A nanobody against a DUF1410 domain-containing protein of Ureaplasma urealyticum

A binding site made almost entirely of loops poses an awkward chemical problem. On this target, a DUF1410 domain-containing protein from Ureaplasma urealyticum, prolines, leucines and a valine lie among lysines and acidic residues. A binder has to cover the nonpolar patches without stranding the neighboring charges away from water. All structures and outcomes here come from computer prediction, and none has been measured in the laboratory.

Target sequence, possibly one domain of the protein: MDFENAPAPTPTPQPTPTPKKDEAVVSSVKFSEVNAQAKTAKVKLTFTLAVQLKDENKKSLKLTLTKDSETKEVDLVLSEDKLSATADLNELNEGTYKVTKLTLNGNEVSLNDEIKNKELKVEASKKPETGSTEGGSTEK

Starting nanobody (VHH), 115 residues: QVQLQESGGGLVQPGGSLRLSCAASGSTSDILQNGWYRQPPGKQREWVATIYVDLPPAYADSVKGRFAISRDNAKNTVYLQMNDLKPEDTAVYYCNAGNYYGLSWGQGTQVTVSS

This is the structural model for those sequences.
């Protein structure tokens, strides 16, 4: 295969990455349906290369989110076209989670800085107190 | 910028064959892989096959043994040979080209398998 082999000018030798069969290239991460009361959200990753999972391991694509020193791992479900993956996030605590790692088939995928620092902000559950009308809200 | 144009779709009876072509033009030197995808009526787009630089091609289970992806370097063209076609292969077929930054897609070509 040499679809890069132009006739007259041969490309100057440069380090050009060759994709491996089991690599992923992440182009975006998006969070949606953030629900601080239910402590849930959804996440979607998009890829520029079709992602290949090992046949025997449906859970070969894992996303790690980090909040302070805590980590949360979630298994992603790959789309039919192999170009996106999604997960439901549960048990989210108040604060800001960042995307810190993606693992494909047991190997860490390189993430660029824009992706690696993508934030999921979870606000405090709304307890419309009433401030001090409930004894519970005033127990500090 | 890479431009992609599919051709070769059409109406075919079950058991028949078609060969799809995907001609690439423009800045083709940074393409990392080419793929074929299809969108059946009323369903989401699904992956069919991928051809890599320097690696064997990969196929969806539903088409293994019936479809073959290949590339003609002289023509900057990727092909999908589709044999033993079945009604469930009816779809709009798209080719793409991926690099580190994004995907380029063709316009699609309709394949209809019907008696």
């Amino acid at each position: 295969m040499d679809f890069e082999n132009a006739p007259a000018p041969t490309p100057t030798p440069q380090p050009t990455p060759t994709p491996k069969k089991d690599e992923a290239v992440v182009s975006s991460v998006k969070f949606s349906e953030v629900n601080a009361q239910a402590k849930t959200a959804k996440v979607k990753l998009t890829f520029t290369l079709a992602v290949q999972l090992k046949d025997e391991n449906k859970k070969s694509l894992k996303l790690t989110l980090t909040k302070d020193s805590e980590t949360k791992e979630v298994d992603l479900v790959l789309s039919e076209d192999k170009l996106s993956a999604t997960a439901d996030l549960n048990e989210l605590n108040e604060g800001t989670y960042k995307v810190t790692k993606l693992t494909l088939n047991g190997n860490e995928v390189s993430l660029n800085d824009e992706i690696k620092n993508k934030e999921l902000k979870v606000e405090a559950s709304k307890k419309p107190e009433t401030g001090s009308t409930e004894g519970g809200s005033t127990e500090k | 910028q890479v431009q992609l144009q599919e051709s070769g779709g059409g109406l075919v009876q079950p058991g028949g064959s078609l060969r799809l072509s995907c001609a690439a033009s423009g800045s083709t030197s940074d393409i990392l892989q080419n793929g074929w995808y299809r969108q059946p009526p009323g369903k989401q787009r699904e992956w069919v096959a991928t051809i890599y630089v320097d690696l064997p091609p990969a196929y969806a289970d539903s088409v293994k043994g019936r479809f073959a992806i290949s590339r003609d370097n002289a023509k900057n063209t990727v092909y999908l040979q589709m044999n033993d076609l079945k009604p469930e292969d009816t779809a709009v077929y798209y080719c793409n080209a991926g690099n580190y930054y994004g995907l380029s897609w063709g316009q699609g070509t309709q394949v209809t398998v019907s008696s």

Residues are numbered sequentially along each chain, without an antibody numbering scheme. In the starting model, the binder's first variable loop, CDR1, rests Leu32 on target Pro19 and Leu49, with Gln33 also against Leu49. From CDR2, Tyr52 and Leu55 lie against target Lys21. From CDR3, Asn99 makes a backbone hydrogen bond with target Thr48, Tyr100 covers Pro17 and Val25, and Leu103 meets Thr48 and Leu83. The binder's framework engages the target loop from Glu80 to Leu83. Each trial makes substitutions in the current lead, the best design so far, and is judged against it.

Trial 1. With p.Thr28Ala and p.Gly102Tyr applied, predicted binding is greatly reduced. Binder Thr28, in CDR1, has no lasting contact with the target, while Gly102, in CDR3, only grazes target Thr48. The variant cannot be placed on the target with confidence. An aromatic ring may be hard to fit where there was no side chain, but either substitution could be responsible. The starting design remains the current lead.

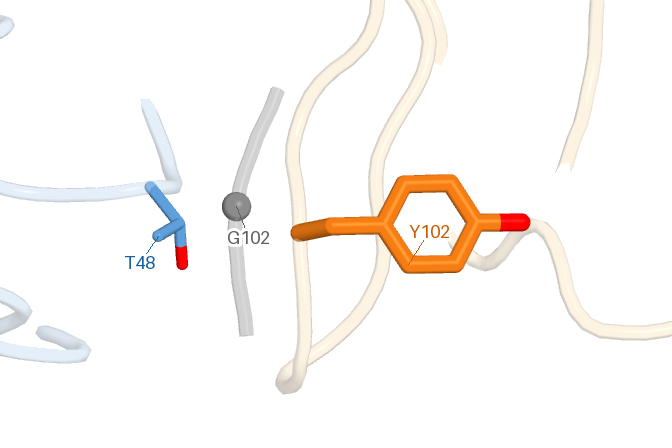
The p.Gly102Tyr variant laid onto the earlier pose near target Thr48, with the old side chain gray, the new one orange and target residues blue. The close-ups each come from a single predicted structure, whose polar contacts are dashed; only those that persist from model to model count as bonds in the text.

Trial 2. The pair p.Asp54Asn and p.Gly102Thr seems to diminish predicted affinity sharply. Binder Asp54, in CDR2, makes no steady contact, and the amide removes its charge. Threonine puts a branched side chain at position 102, near target Thr48. Again no reliable complex emerges. Suspicion falls on the position shared with trial 1, although neither trial isolates it, and the pair is dropped.

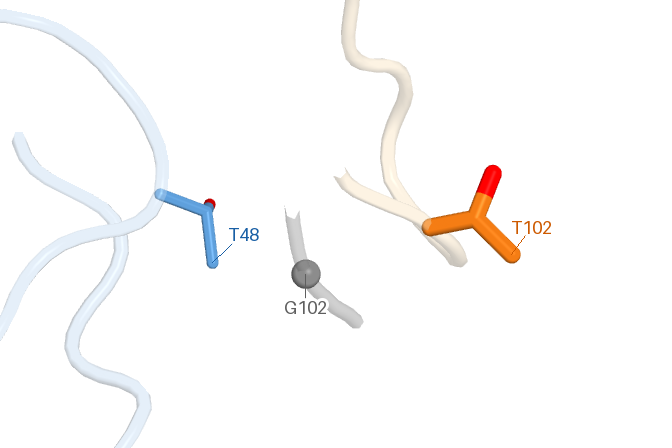
The p.Gly102Thr variant laid onto the earlier pose, with target Thr48.

Trial 3. Calculations indicate that p.Asn34Met with p.Tyr52Met favors complex formation. Binder position 34, in CDR1, has no steady target contact before or after. Tyr52 had lain against target Lys21 and hydrogen-bonded to Gln52, whereas Met52 merely brushes Pro19. The pose shifts, and binder Tyr100 loses its contact with target Pro17. These losses do not explain a gain. Met34 might act indirectly by supporting the binder's loops, but that is conjecture. Both substitutions enter the current lead.

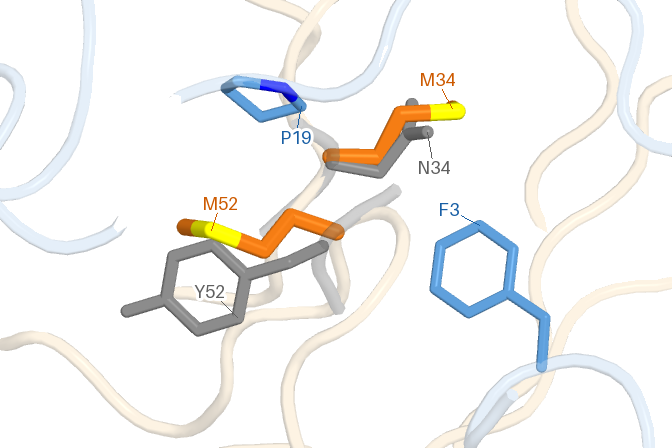
The p.Tyr52Met and p.Asn34Met substitutions with target Phe3 and Pro19, the old binder laid onto the new pose.

Trial 4. What p.Ile51Phe with p.Met52Leu does to predicted binding is essentially nothing. Binder position 51, in CDR2, stays out of steady contact, and Leu52 gives up methionine's light touch on target Pro19 as the pose shifts. That touch therefore appears to contribute little. Neither substitution is carried forward.

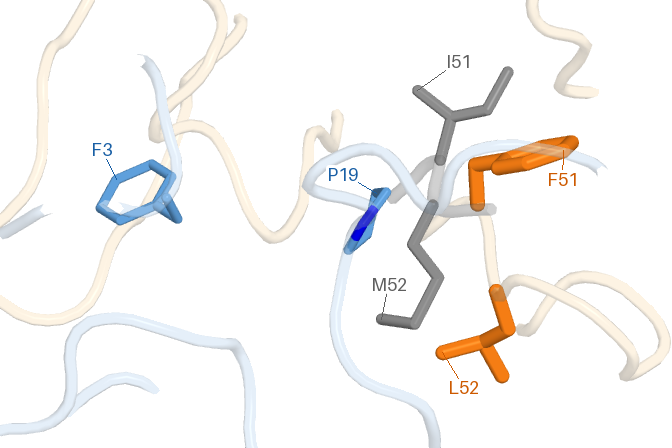
The p.Met52Leu and p.Ile51Phe substitutions, with target Phe3 and Pro19.

Trial 5. What p.Met52Phe with p.Val53Ile produces in the model is much weaker binding. Binder Phe52 now rests on target Gln52, and Ile53 reaches Lys21, where Val53 had only skimmed Thr18. However, the pose shifts, binder Leu55 leaves target Lys21, and framework Trp47 loses its backbone-to-backbone hydrogen bond with target Glu80. The new contacts apparently cost more than they return, and the current lead stands.

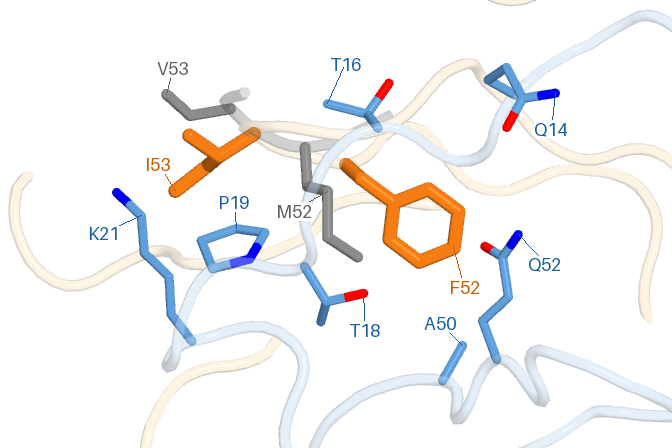
The p.Met52Phe and p.Val53Ile substitutions, with target residues including Thr18, Pro19, Lys21 and Gln52.

Trial 6. The variant carrying p.Met52Tyr and p.Gly98Ala shows a large predicted loss of affinity. Binder Met52 had brushed target Pro19, and Gly98, in CDR3, had lightly touched Thr48 and Leu49. No dependable pose remains. Because the starting design accommodates Tyr52, the likelier cause is Ala98, whose methyl group may crowd the target or alter the loop. Both are discarded.

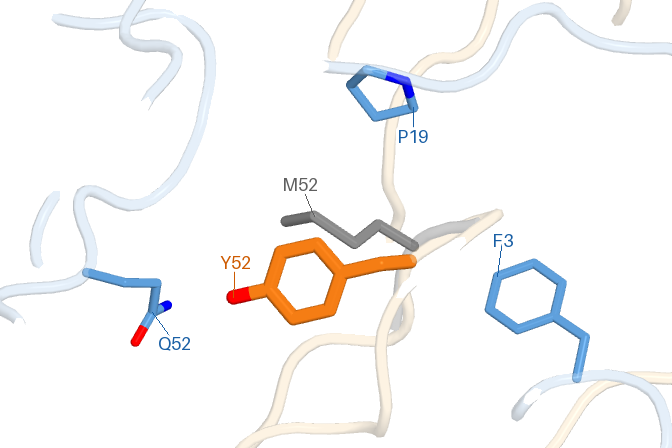
The p.Met52Tyr variant laid onto the earlier pose, with target Phe3, Pro19 and Gln52.

Trial 7. With p.Leu55Tyr and p.Gly98Ser applied, binding is expected to be far weaker. Binder Leu55 had rested on target Lys21, whose long hydrocarbon stem suits an aliphatic partner. Ser98 again introduces a side chain beside target Thr48 and Leu49. The model finds no convincing placement. This agrees with a need for glycine at 98, though the bulkier Tyr55 may share the blame. The current lead is unchanged.

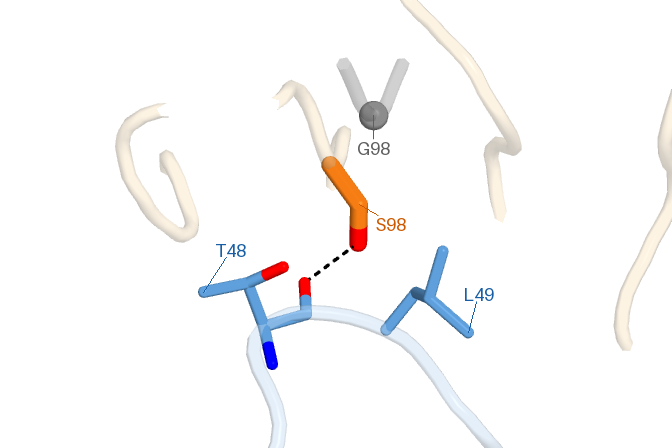
The p.Gly98Ser substitution, with target Thr48 and Leu49.

Trial 8. Together, p.Gly98Pro and p.Leu103Ala seem to lower computed affinity severely. Proline restricts the binder's backbone beside target Thr48 and Leu49, where glycine allowed it freedom. Alanine removes most of the side chain with which Leu103 covered target Thr48 and Leu83. Either could account for the absence of a trustworthy pose, and neither is kept.

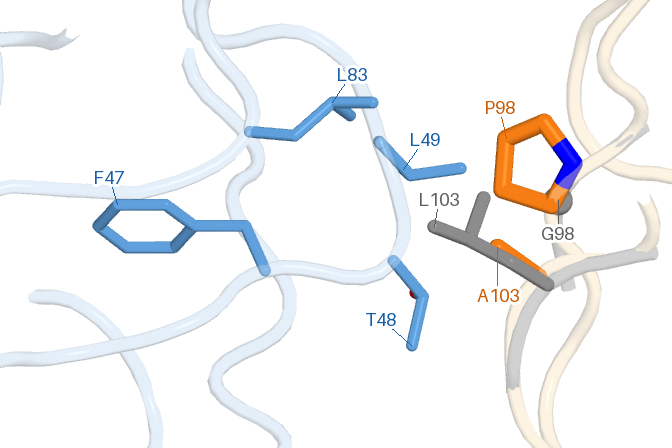
The p.Leu103Ala and p.Gly98Pro variant laid onto the earlier pose, with target Phe47, Thr48, Leu49 and Leu83.

Trial 9. Calculations indicate that p.Met52Tyr with p.Ala58Asp strongly favors complex formation. Binder Ala58, in CDR2, had only grazed target Gln52, but Asp58 lies against Lys21 and forms a salt bridge with it. Tyr52 also settles on Lys21, in place of methionine's slight contact with Pro19. As the pose shifts, binder Pro56 gains a backbone hydrogen bond to the same lysine. The arrangement suits both halves of a lysine, offering nonpolar cover for the stem and a counter-charge for the tip. This plausibly explains the gain, although the two substitutions are not separated. The variant becomes the current lead, and its restored Tyr52 further implicates Ala98 in trial 6.

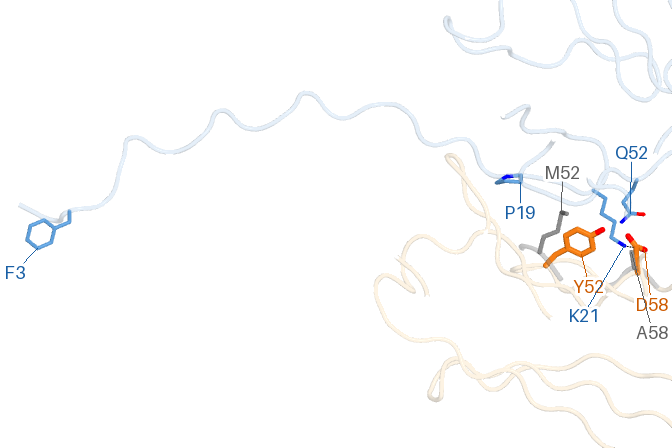
The p.Met52Tyr and p.Ala58Asp substitutions, with target Phe3, Pro19, Lys21 and Gln52.

Trial 10. What p.Tyr52Asp with p.Leu103Tyr does to predicted binding is reduce it drastically. Aspartate removes the binder's ring from target Lys21, while tyrosine replaces the leucine resting on target Thr48 with a longer, flatter group. The complex can no longer be modelled reliably. A second acid near the lysine may be a poor exchange for nonpolar cover, but Tyr103 could equally be at fault. The pair is set aside.

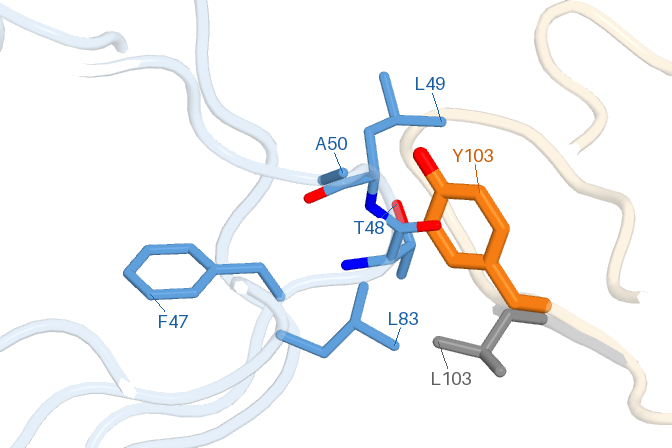
The p.Leu103Tyr variant laid onto the earlier pose, with target residues including Thr48, Leu49 and Leu83.

Trial 11. What p.Thr50Asp with p.Tyr100Val produces is a much weaker predicted interaction. Binder position 50, in CDR2, keeps its marginal contact with target Ala50 and Gln52, but now carries a charge that neither can balance. Val100 only skims target Val25 and Thr48, whereas tyrosine had sat firmly on Val25. Binder Asp58 also loses its close packing against target Lys21. Poorer cover and an unpaired charge may both contribute, and the current lead is retained.

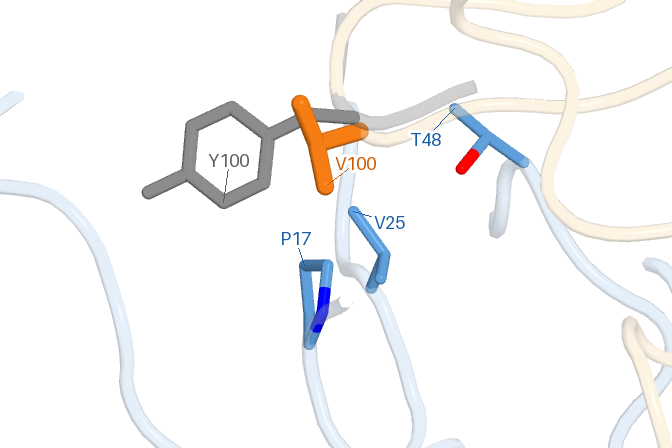
The p.Tyr100Val substitution, with target Pro17, Val25 and Thr48.

Trial 12. The variant carrying p.Tyr101Phe and p.Leu103Gly shows a steep fall in predicted affinity. In CDR3, binder Tyr101 had lightly touched target Thr48 and Leu103 had rested on it. The variant adopts a different pose, with Phe101 against target Ser110 and Gly103 in a backbone-to-backbone hydrogen bond with Glu23. These contacts belong to another binding mode and do not refine the existing one. Losing the leucine may release CDR3 from its site. Neither substitution is adopted.

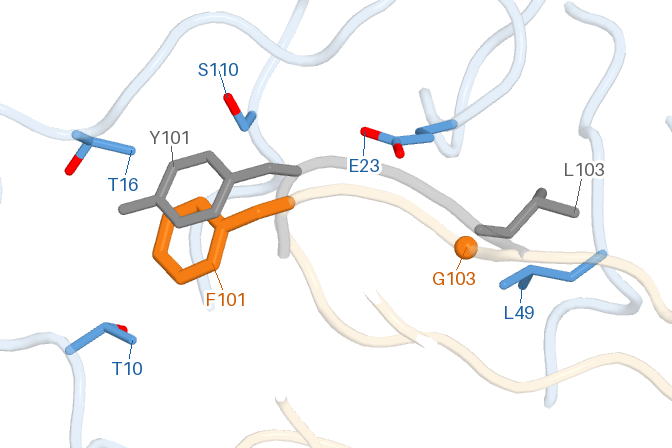
The p.Tyr101Phe and p.Leu103Gly substitutions with target residues including Glu23, Leu49 and Ser110, the old binder laid onto the new pose.

Trial 13. With p.Tyr100Phe and p.Leu103Lys applied, modelled binding is greatly reduced. Phenylalanine keeps the binder ring that lay on target Val25 and removes only its hydroxyl. Lysine puts a positive charge where leucine met the uncharged target Thr48. No credible pose results. The lysine is the more drastic change, though the hydroxyl may matter too, and the current lead stays.

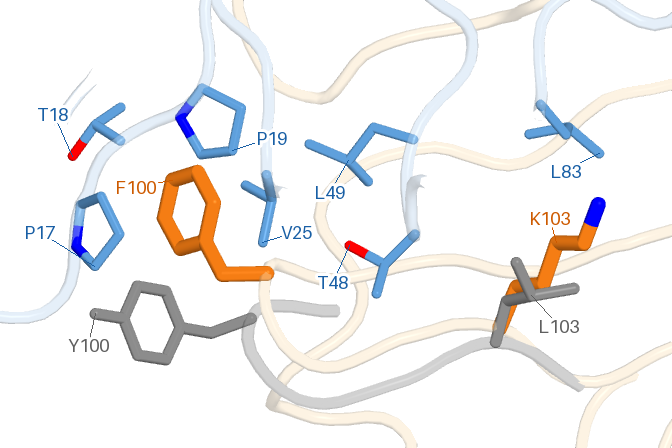
The p.Tyr100Phe and p.Leu103Lys variant laid onto the earlier pose, with target residues including Val25, Thr48 and Leu83.

Trial 14. The pair p.Leu55Gln and p.Gly102Gln seems to diminish predicted affinity heavily. Binder Gln55 offers a polar amide where leucine covered target Lys21, and Gln102 adds a long side chain near Thr48. The variant has no well-defined placement. Both positions have featured in earlier losses, so the cause stays unresolved and both substitutions are dropped.

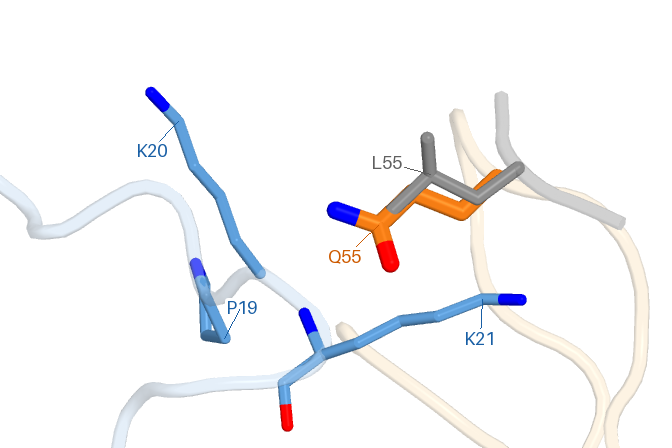
The p.Leu55Gln variant laid onto the earlier pose, with target Pro19, Lys20 and Lys21.

Trial 15. Calculations indicate that p.Pro56Leu with p.Gly102Asn is roughly neutral toward complex formation. Binder Leu56 keeps proline's hydrogen bond to target Lys21, as is reasonable for a bond made by the backbone. Asn102 grazes target Thr48 just as glycine did. Position 102 thus accepts at least one side chain. Asparagine readily adopts backbone angles typical of glycine, which might explain why it passes where tyrosine, threonine and glutamine variants do not. With no clear gain, the current lead remains.

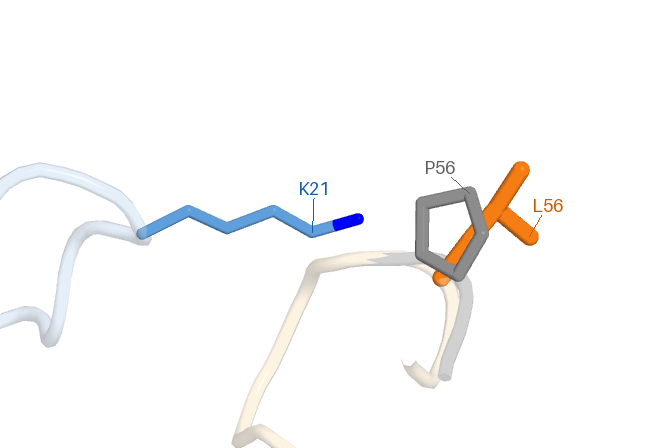
The p.Pro56Leu substitution, with target Lys21.

Trial 16. What p.Tyr100Phe with p.Leu103Trp does to expected binding is weaken it greatly. The binder ring over target Val25 again lacks its hydroxyl, and a bulky indole replaces the leucine on target Thr48. The model cannot settle on a pose. Smaller, larger and charged replacements for Leu103 have all accompanied large losses, suggesting a need for its particular size and shape, although none is tested alone. The pair is not kept.

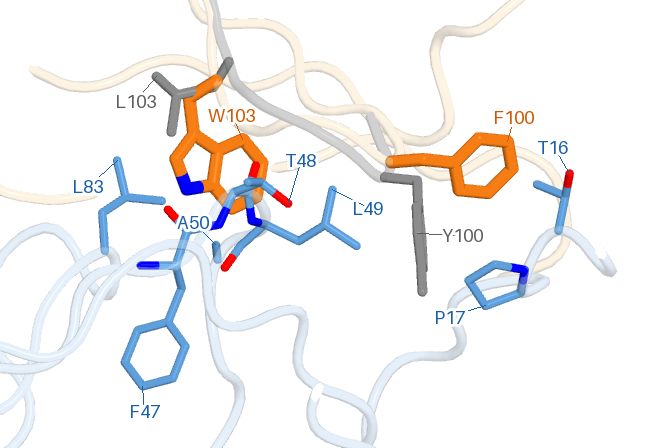
The p.Tyr100Phe and p.Leu103Trp variant laid onto the earlier pose, with target residues including Pro17, Thr48, Leu49 and Leu83.

The best design overall is that of trial 9. Since Tyr52 is restored, it differs from the start only by p.Asn34Met and p.Ala58Asp. Its interface is modelled with confidence, and its predicted binding is far better than that of the starting design.

Final sequence: QVQLQESGGGLVQPGGSLRLSCAASGSTSDILQMGWYRQPPGKQREWVATIYVDLPPDYADSVKGRFAISRDNAKNTVYLQMNDLKPEDTAVYYCNAGNYYGLSWGQGTQVTVSS

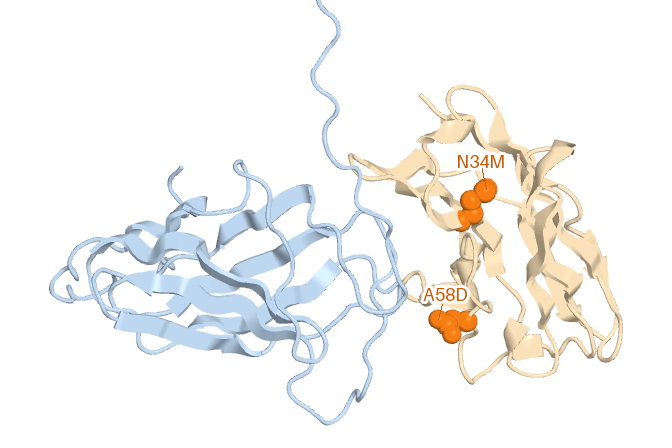
The whole final complex, with the target pale blue, the binder pale orange and the side chains that differ from the start as orange spheres.

The predictions favor a binder that surrounds target Lys21, with an aromatic ring at 52, leucine at 55, a backbone hydrogen bond from 56 and an acid at 58. Along target Thr48 to Ala50, they favor keeping binder Leu32, Gln33, the backbone bond of Asn99 and a leucine at 103, with Tyr100 covering nearby target Val25. The framework holds the other side of the site: binder Arg45 forms a salt bridge with target Asp81, Trp47 bonds to the backbone of Glu80, and Tyr37 and Trp105 cover Leu83. These framework residues are never varied, so their importance is inferred from contacts alone. Met34 is retained without an evident role at the interface.

The predictions disfavor variants that replace binder Gly98, Leu55, Tyr100 or Leu103, place an acid at 50 or 52, or put tyrosine, threonine or glutamine at 102. Because every trial changes two residues, each warning is provisional. This target appears to reward complementing its lysine while leaving the fit of CDR3 and the framework undisturbed.